The target was a bacterial methylated-DNA-[protein]-cysteine S-methyltransferase DNA binding domain-containing protein.

Target sequence: MNFYERVYELVRRIPAGKCASYGQLALMLGNPRASRAVGYAMRACRTPGVPCHRVVRADGSTTPAFGPGVQRAMLEAEGVPFTADGRVELGGCRWDGA

Starting minibinder: DPLEEYLEIFPMMVRVRFREFLEALRRIKEEGSGKSEEEIREAYRNFIRNFVRDAREDLKDFLEFLREQ

Every statement about binding here traces back to a predicted interface: structures and outcomes alike were computed, not measured.

## Variant 1: position 64

The first mutation was p.Glu64Arg, and predicted affinity for the target worsened. In the starting design, Glu64 on the binder's second helix lay against the target's Arg33 and formed a salt bridge with it. The variant could not be placed reliably on the target, plausibly because a pair of opposite charges had become two positive ones.

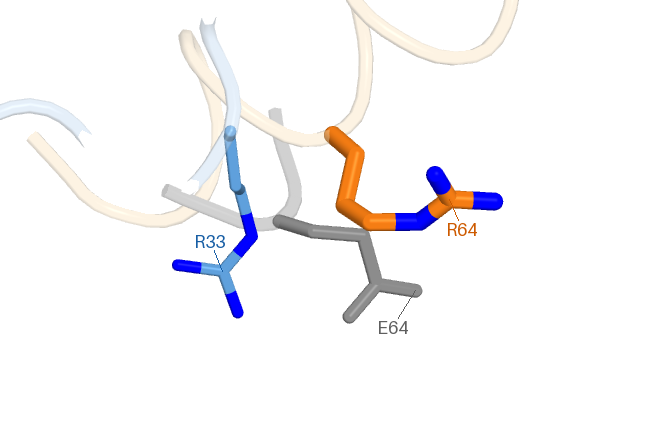
Close-up of p.Glu64Arg and target Arg33, with the old side chain in gray, the new one in orange and the target in blue. These views use one predicted model apiece and draw its polar contacts as dashes; the text goes by what most predictions agree on, which may be fewer bonds.

## Variant 2: position 5

After p.Glu5Lys, the binder was predicted to hold the target far more loosely than the baseline, the best design so far. Glu5, on the binder's first helix, had made a salt bridge with target Arg6 and a hydrogen bond to target Asn31. No dependable model of the complex emerged, and repulsion between lysine and Arg6 was a likely cause.

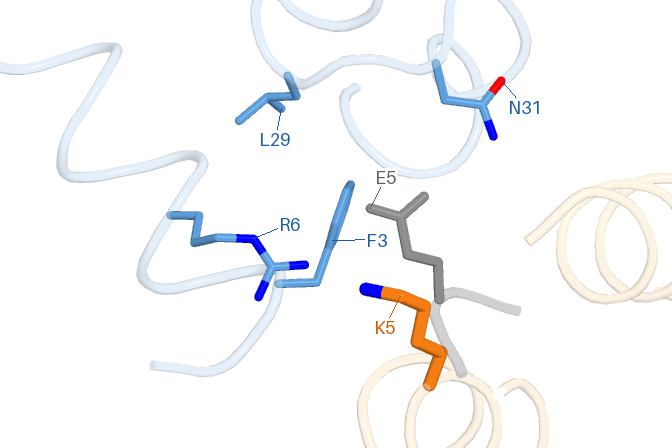
The p.Glu5Lys site with target Phe3, Arg6, Leu29 and Asn31.

## Variant 3: positions 8, 9, 58 and 61

The computed affinity of p.Glu8Asp + p.Ile9Val + p.Asp58Glu + p.Asp61Asn came out behind the baseline's. On the first helix, Glu8 had touched target Asn2 and Phe3, and Ile9 target Phe3 and Ala37. On the second, Asp58 had bonded to target Arg36 and Tyr40, while Asp61 only grazed the target. Each swap was conservative, yet together they left the binding arrangement uncertain, and no single one could be blamed.

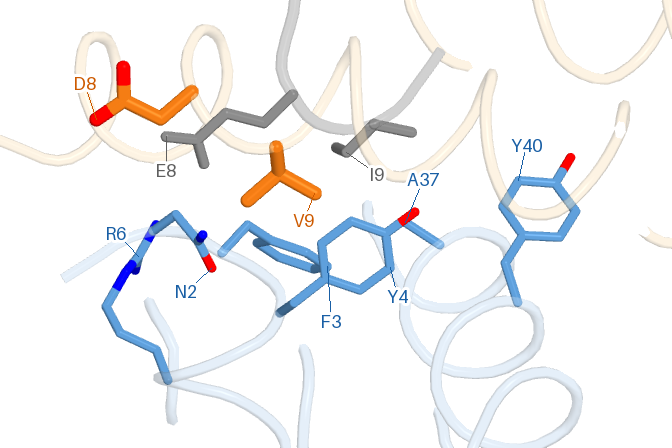
The p.Ile9Val and p.Glu8Asp mutations laid onto the earlier design's pose, with target Asn2, Phe3, Tyr4, Arg6, Ala37 and Tyr40.

## Variant 4: position 20

Next came p.Glu20Tyr, and predicted affinity fell sharply. The first helix's Glu20 had formed a salt bridge with target Arg43, which a neutral tyrosine cannot do. That loss offered the simplest explanation, although the variant's structure was too uncertain to show where the ring went.

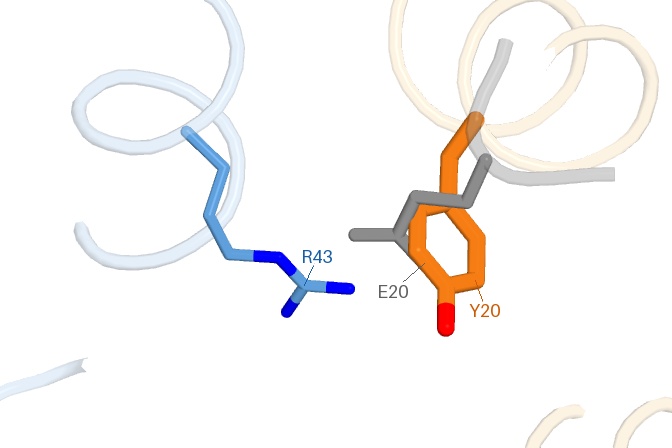
The p.Glu20Tyr mutation overlaid on the earlier design's pose, beside target Arg43.

## Variant 5: position 15

With p.Arg15Leu, the binder was expected to grip the target more tightly than the baseline did. Arg15, on the first helix, had hydrogen-bonded to target Tyr4, whereas leucine made no lasting contact. Its neighbours adjusted: binder Ile9 gained a hydrogen bond from its backbone to target Tyr4 and contact with target Tyr40, while binder Met12 traded target Phe3 for Ala44.

The benefit therefore seemed indirect. Replacing a long, charged side chain with helix-friendly leucine may have let the helix settle better against the target. This variant became the baseline.

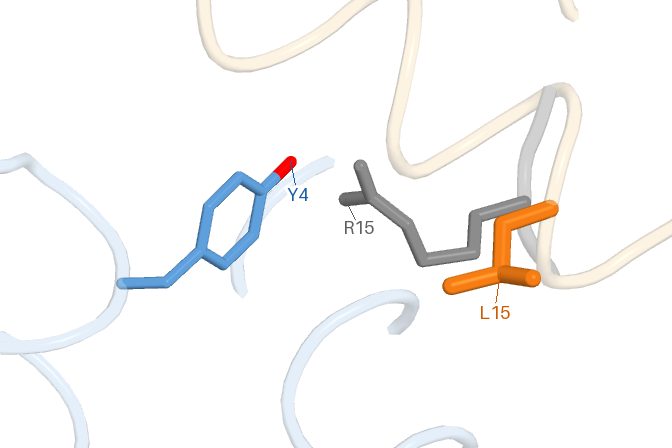
The p.Arg15Leu site with target Tyr4.

## Variant 6: positions 2, 12, 19 and 43

Set against the new baseline, p.Pro2Leu + p.Met12Pro + p.Arg19Glu + p.Ala43Val came out far behind in modelled affinity. Binder Met12 had rested on target Tyr4, Tyr40 and Ala44, and binder Arg19 had sat near target Arg46. The other two positions had no regular contact. The variant gave no trustworthy complex. Proline was the main suspect, since it would both remove methionine's packing and disrupt the first helix, but it was not tested alone.

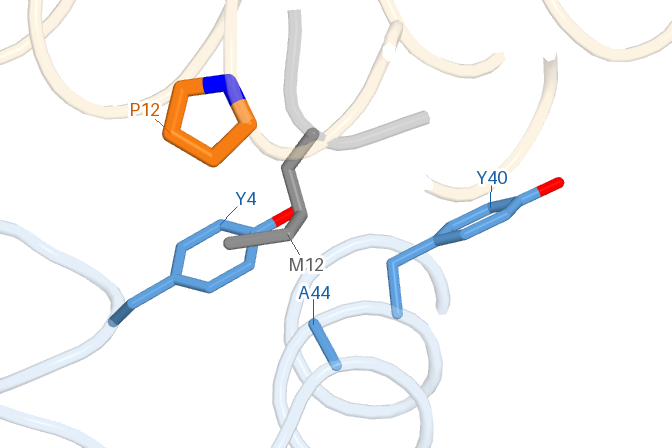
The p.Met12Pro site with target Tyr4, Tyr40 and Ala44.

## Variant 7: position 9

Tried by itself, p.Ile9Val greatly worsened predicted affinity. Ile9, on the first helix, had nestled among target Phe3, Ala37 and Tyr40. Valine is only one carbon smaller, yet the variant found no convincing position on the target. This suggested that the hydrophobic patch needed isoleucine's full reach.

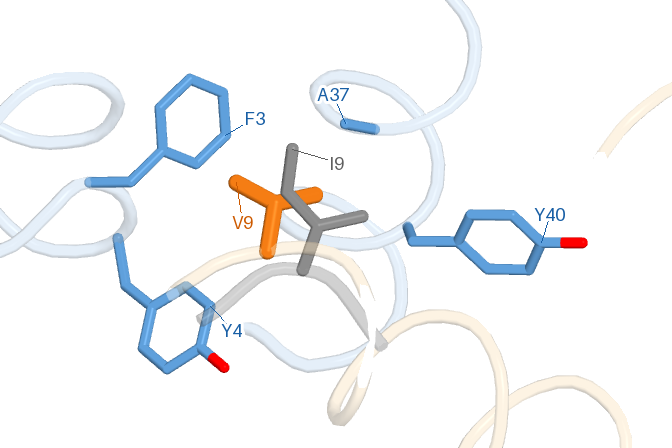
The p.Ile9Val site among target Phe3, Tyr4, Ala37 and Tyr40.

## Variant 8: positions 8, 20, 57 and 64

After p.Glu8Phe + p.Glu20Asp + p.Glu57Arg + p.Glu64Ser, the modelled hold on the target was far looser than the baseline's. Binder Glu8 had contacted target Asn2 and Phe3, while Glu20, Glu57 and Glu64 had met target Arg43, Arg36 and Arg33, respectively. The new contacts could not be resolved, nor the mutations' effects separated. Shedding so much negative charge probably suited this arginine-rich surface poorly.

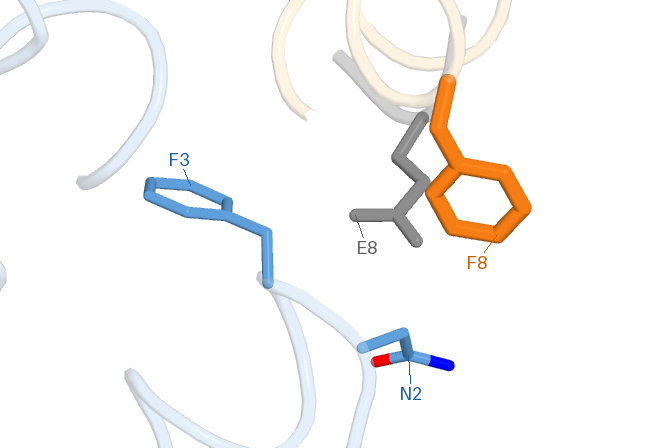
The p.Glu8Phe site with target Asn2 and Phe3.

## Variant 9: position 57

The predicted affinity of p.Glu57Asp trailed the baseline's by a wide margin. Glu57, on the second helix, had lain along target Arg36. Aspartate keeps the charge on a shorter side chain, so reach may have mattered here, though there was no reliable structure to confirm it.

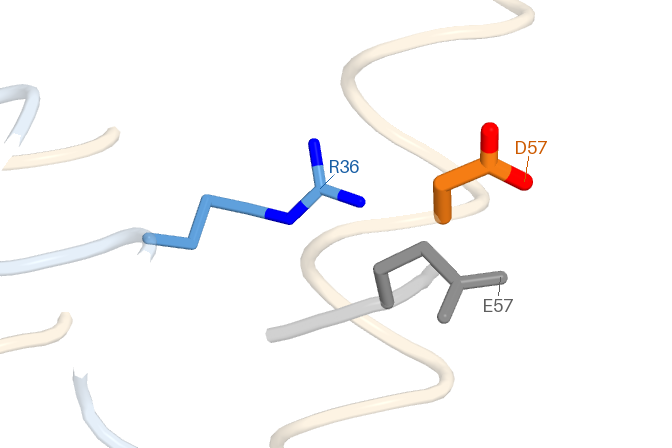
The p.Glu57Asp site beside target Arg36.

## Variant 10: position 64

The next mutation, p.Glu64Gln, lowered computed affinity. In this baseline, binder Glu64 leaned on target Arg33 without a salt bridge, and glutamine kept that contact. Elsewhere, binder Asp61 gained a salt bridge with target Arg36, and binder Arg53 was no longer close to that arginine. However, binder Glu5 lost its hydrogen bond to target Asn31, and binder Ile9 its contact with target Tyr40.

Glutamine is about the size of glutamate but neutral, so the result hinted that negative charge helped here even without a direct ion pair.

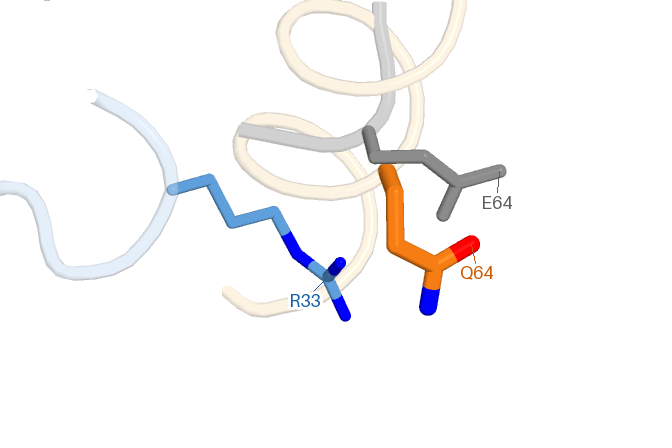
The p.Glu64Gln site beside target Arg33.

## Variant 11: position 64

With p.Glu64Lys, the binder was predicted to hold on much more weakly than the baseline. The mutation put a positive charge where glutamate had touched target Arg33, and the complex became uncertain. Like the arginine and glutamine results, this fitted a preference for an acid at this spot on the second helix.

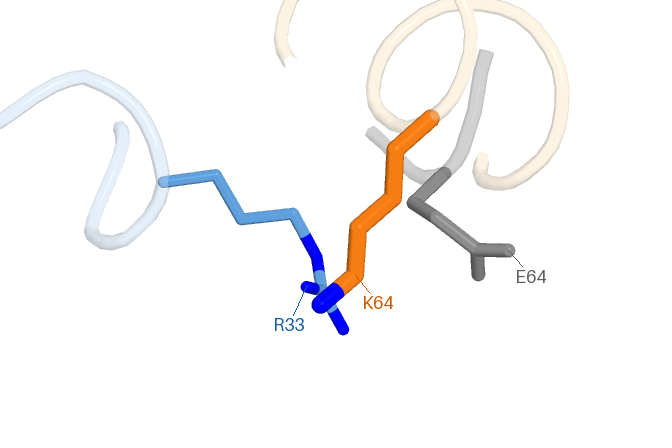
The p.Glu64Lys mutation laid onto the earlier design's pose, beside target Arg33.

## Variant 12: position 20

In modelled affinity, p.Glu20Trp landed far behind the baseline. It removed the binder's salt bridge with target Arg43 and left no credible bound arrangement. Aromatic rings can stack against arginine, but tryptophan, like tyrosine, apparently could not stand in for the charge.

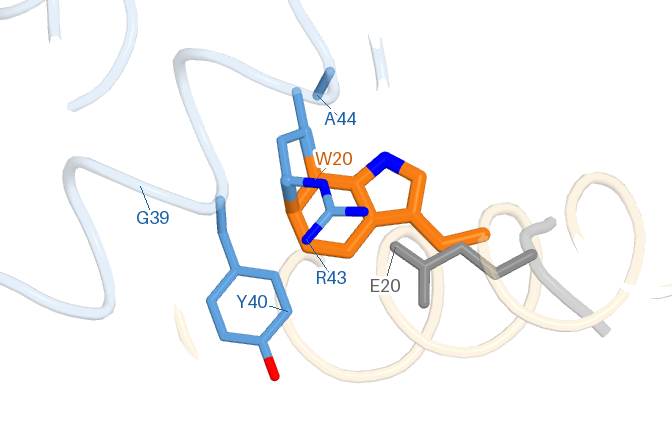
The p.Glu20Trp site with target Gly39, Tyr40, Arg43 and Ala44.

## Variant 13: positions 5, 12, 28 and 53

This variant combined p.Glu5Ile + p.Met12Lys + p.Ile28Val + p.Arg53Phe, and predicted affinity dropped steeply. Binder Ile28 had made no consistent contact, and binder Arg53 had sat near target Arg36. The likelier culprits were the other two mutations, which removed the acid paired with target Arg6 and put a charge into the patch formed by target Tyr4, Tyr40 and Ala44. With several changes and no dependable structure, that remained an inference.

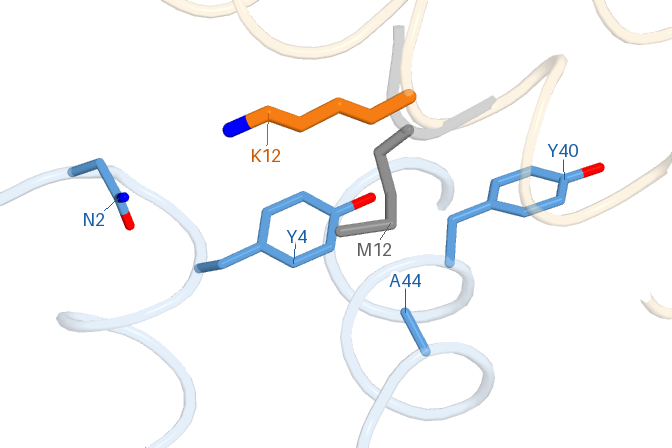
The p.Met12Lys site with target Asn2, Tyr4, Tyr40 and Ala44.

## Variant 14: position 65

After p.Phe65His, the binder's predicted grip was tighter than the baseline's. Phe65, near the end of the second helix, had rested against target Asn31. Histidine preserved that contact and added a hydrogen bond, so a polar ring appeared to be a better partner for the asparagine.

Meanwhile, binder Asp54 exchanged its salt bridge with target Arg36 for simple packing, and binder Arg53 no longer sat near that like charge. His65 was carried forward alongside Leu15.

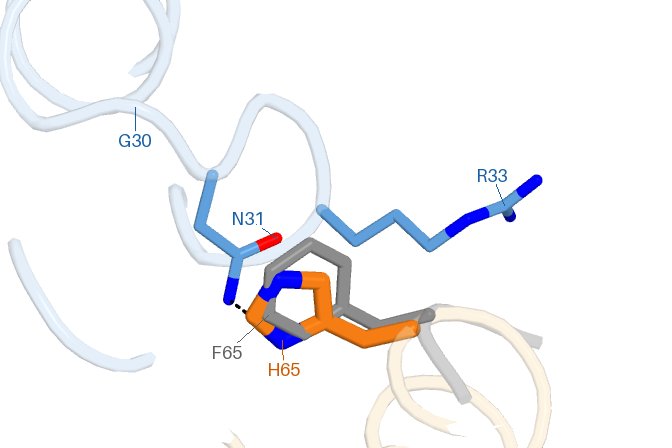
The p.Phe65His site with target Gly30, Asn31 and Arg33.

## Variant 15: positions 11, 17, 43 and 48

The computed affinity of p.Pro11Glu + p.Arg17Leu + p.Ala43Val + p.Ile48Leu came out ahead of the updated baseline's. On the first helix, Arg17 had held a positive charge close to target Arg43, which the new leucine merely brushed. Binder positions 11, 43 and 48 had no persistent target contact before or after.

Other contacts shifted too. Binder Ile9 gained packing with target Tyr4, and binder Glu8 lost packing with target Phe3. Binder Asp54 stopped resting on target Arg36 and Tyr40 but hydrogen-bonded to the latter.

Relief of charge repulsion may have helped, as may removing a proline from the first helix, but neither was isolated. All four mutations joined the baseline.

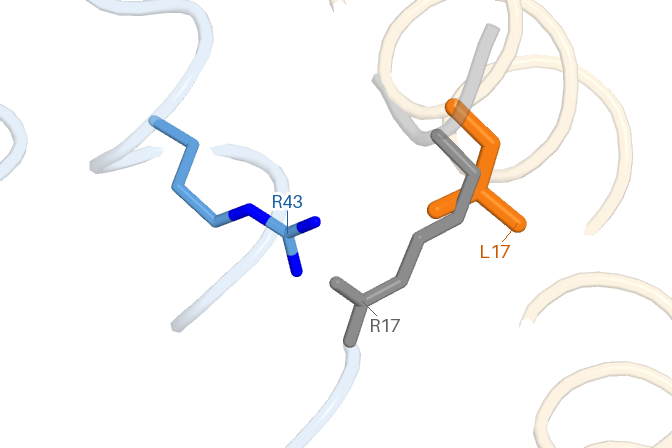
The p.Arg17Leu site beside target Arg43.

## Variant 16: positions 17, 20, 54 and 61

Then came p.Leu17Trp + p.Glu20Asp + p.Asp54Glu + p.Asp61Glu, and predicted affinity worsened greatly. Locally, the new side chains looked comfortable. Binder Trp17 lay against target Arg43, and Asp20 kept the salt bridge to it. Binder Glu54 and Glu61 both paired with target Arg36, and Glu54 retained the hydrogen bond to target Tyr40.

However, binder Glu57 lost its salt bridge with Arg36, position 61 no longer rested on target Arg33, and binder His65 let go of target Asn31. The longer acids may have shifted the second helix, but the contacts did not fully explain so large a drop.

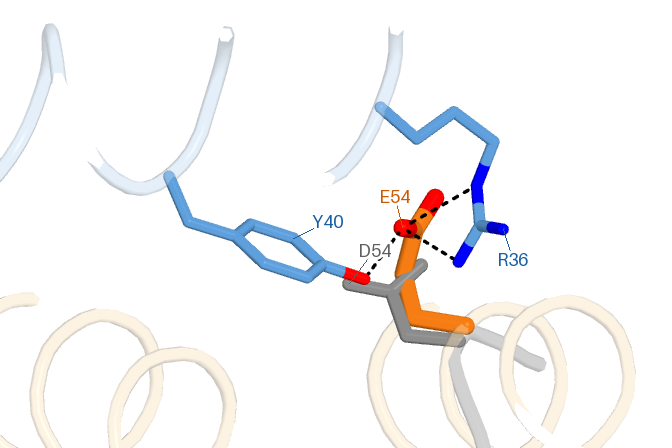
The p.Asp54Glu site with target Arg36 and Tyr40.

## Variant 17: position 20

With p.Glu20Ala, the binder was expected to hold the target far more loosely than the baseline did. The salt bridge to target Arg43 vanished with nothing stable in its place, and binder Ile9 lost contact with target Tyr4. Since a small neutral residue fared poorly just as the large aromatics had, the missing charge looked like the shared cause.

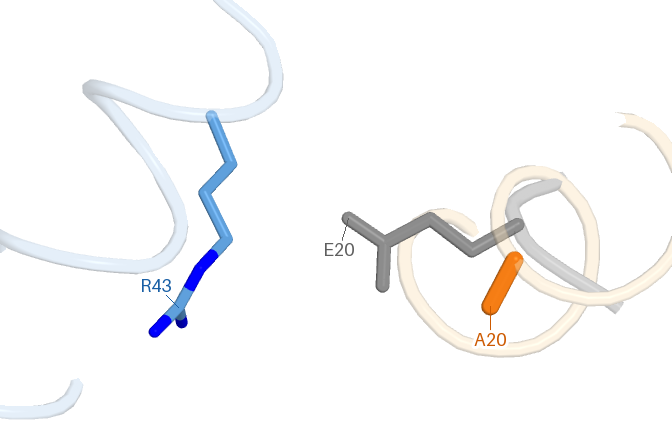
The p.Glu20Ala site beside target Arg43.

## Variant 18: position 8

The predicted affinity of p.Glu8Gln came out about even with the baseline's. On the first helix, glutamine touched target Asn2 and hydrogen-bonded to the backbone of target Phe3, as glutamate had. An amide can accept a hydrogen bond too, which probably made the charge dispensable here. The mutation was not carried forward.

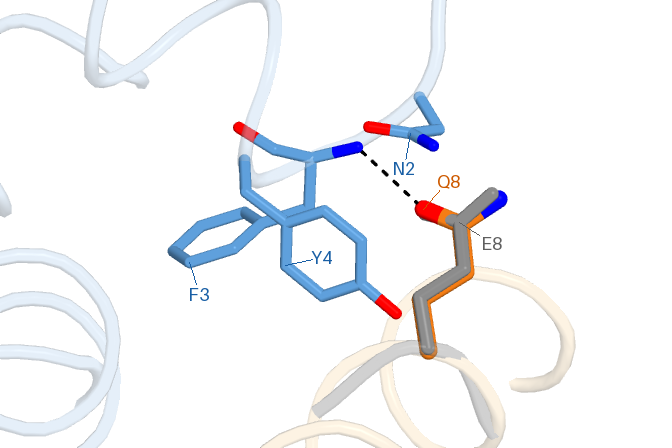
The p.Glu8Gln site with target Asn2, Phe3 and Tyr4.

## The best design

The best design was variant 15, which carried p.Pro11Glu + p.Arg15Leu + p.Arg17Leu + p.Ala43Val + p.Ile48Leu + p.Phe65His. Its predicted binding was far better than the starting design's, and its interface was modelled with confidence.

Final sequence: DPLEEYLEIFEMMVLVLFREFLEALRRIKEEGSGKSEEEIREVYRNFLRNFVRDAREDLKDFLEHLREQ

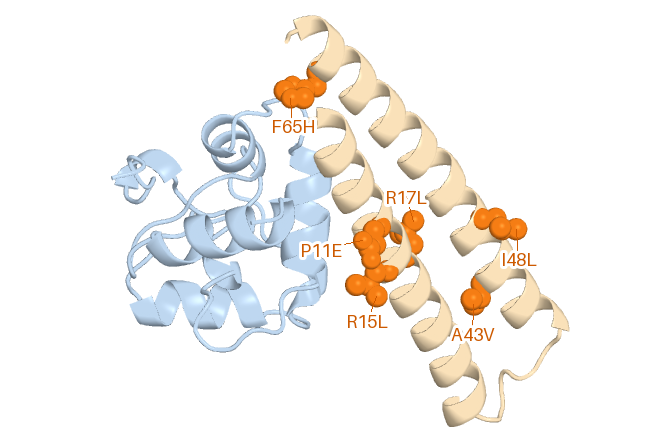
The whole final complex, with the target in pale blue, the binder in pale orange and side chains that differ from the start as orange spheres.

## What this target wants

The predictions favored a hydrophobic centre flanked by acids. On the binder's first helix, Ile9, Met12, Met13 and Val16 covered the target patch around Phe3, Tyr4, Ala37 and Tyr40. Position 9 preferred isoleucine to the smaller valine. Proline and lysine at position 12 looked worth avoiding, though both appeared only in combinations.

Around that centre, the models favored negative charges facing the target's arginines: binder Glu5 at Arg6, Glu20 at Arg43, Glu57, Asp58 and Asp61 at Arg36, and Glu64 and Glu68 at Arg33. Reversing the charge at 5 or 64, neutralizing it at 20 or 64, and shortening the side chain at 57 all cost predicted affinity.

At the edges, hydrogen bonding appeared to count. Binder position 8 accepted glutamate or glutamine against the target's backbone, and position 65 did better with histidine than phenylalanine beside target Asn31. The predictions also favored leucine over arginine at binder position 15 and, as part of a group, at 17, consistent with keeping extra positive charge away from this already positive surface.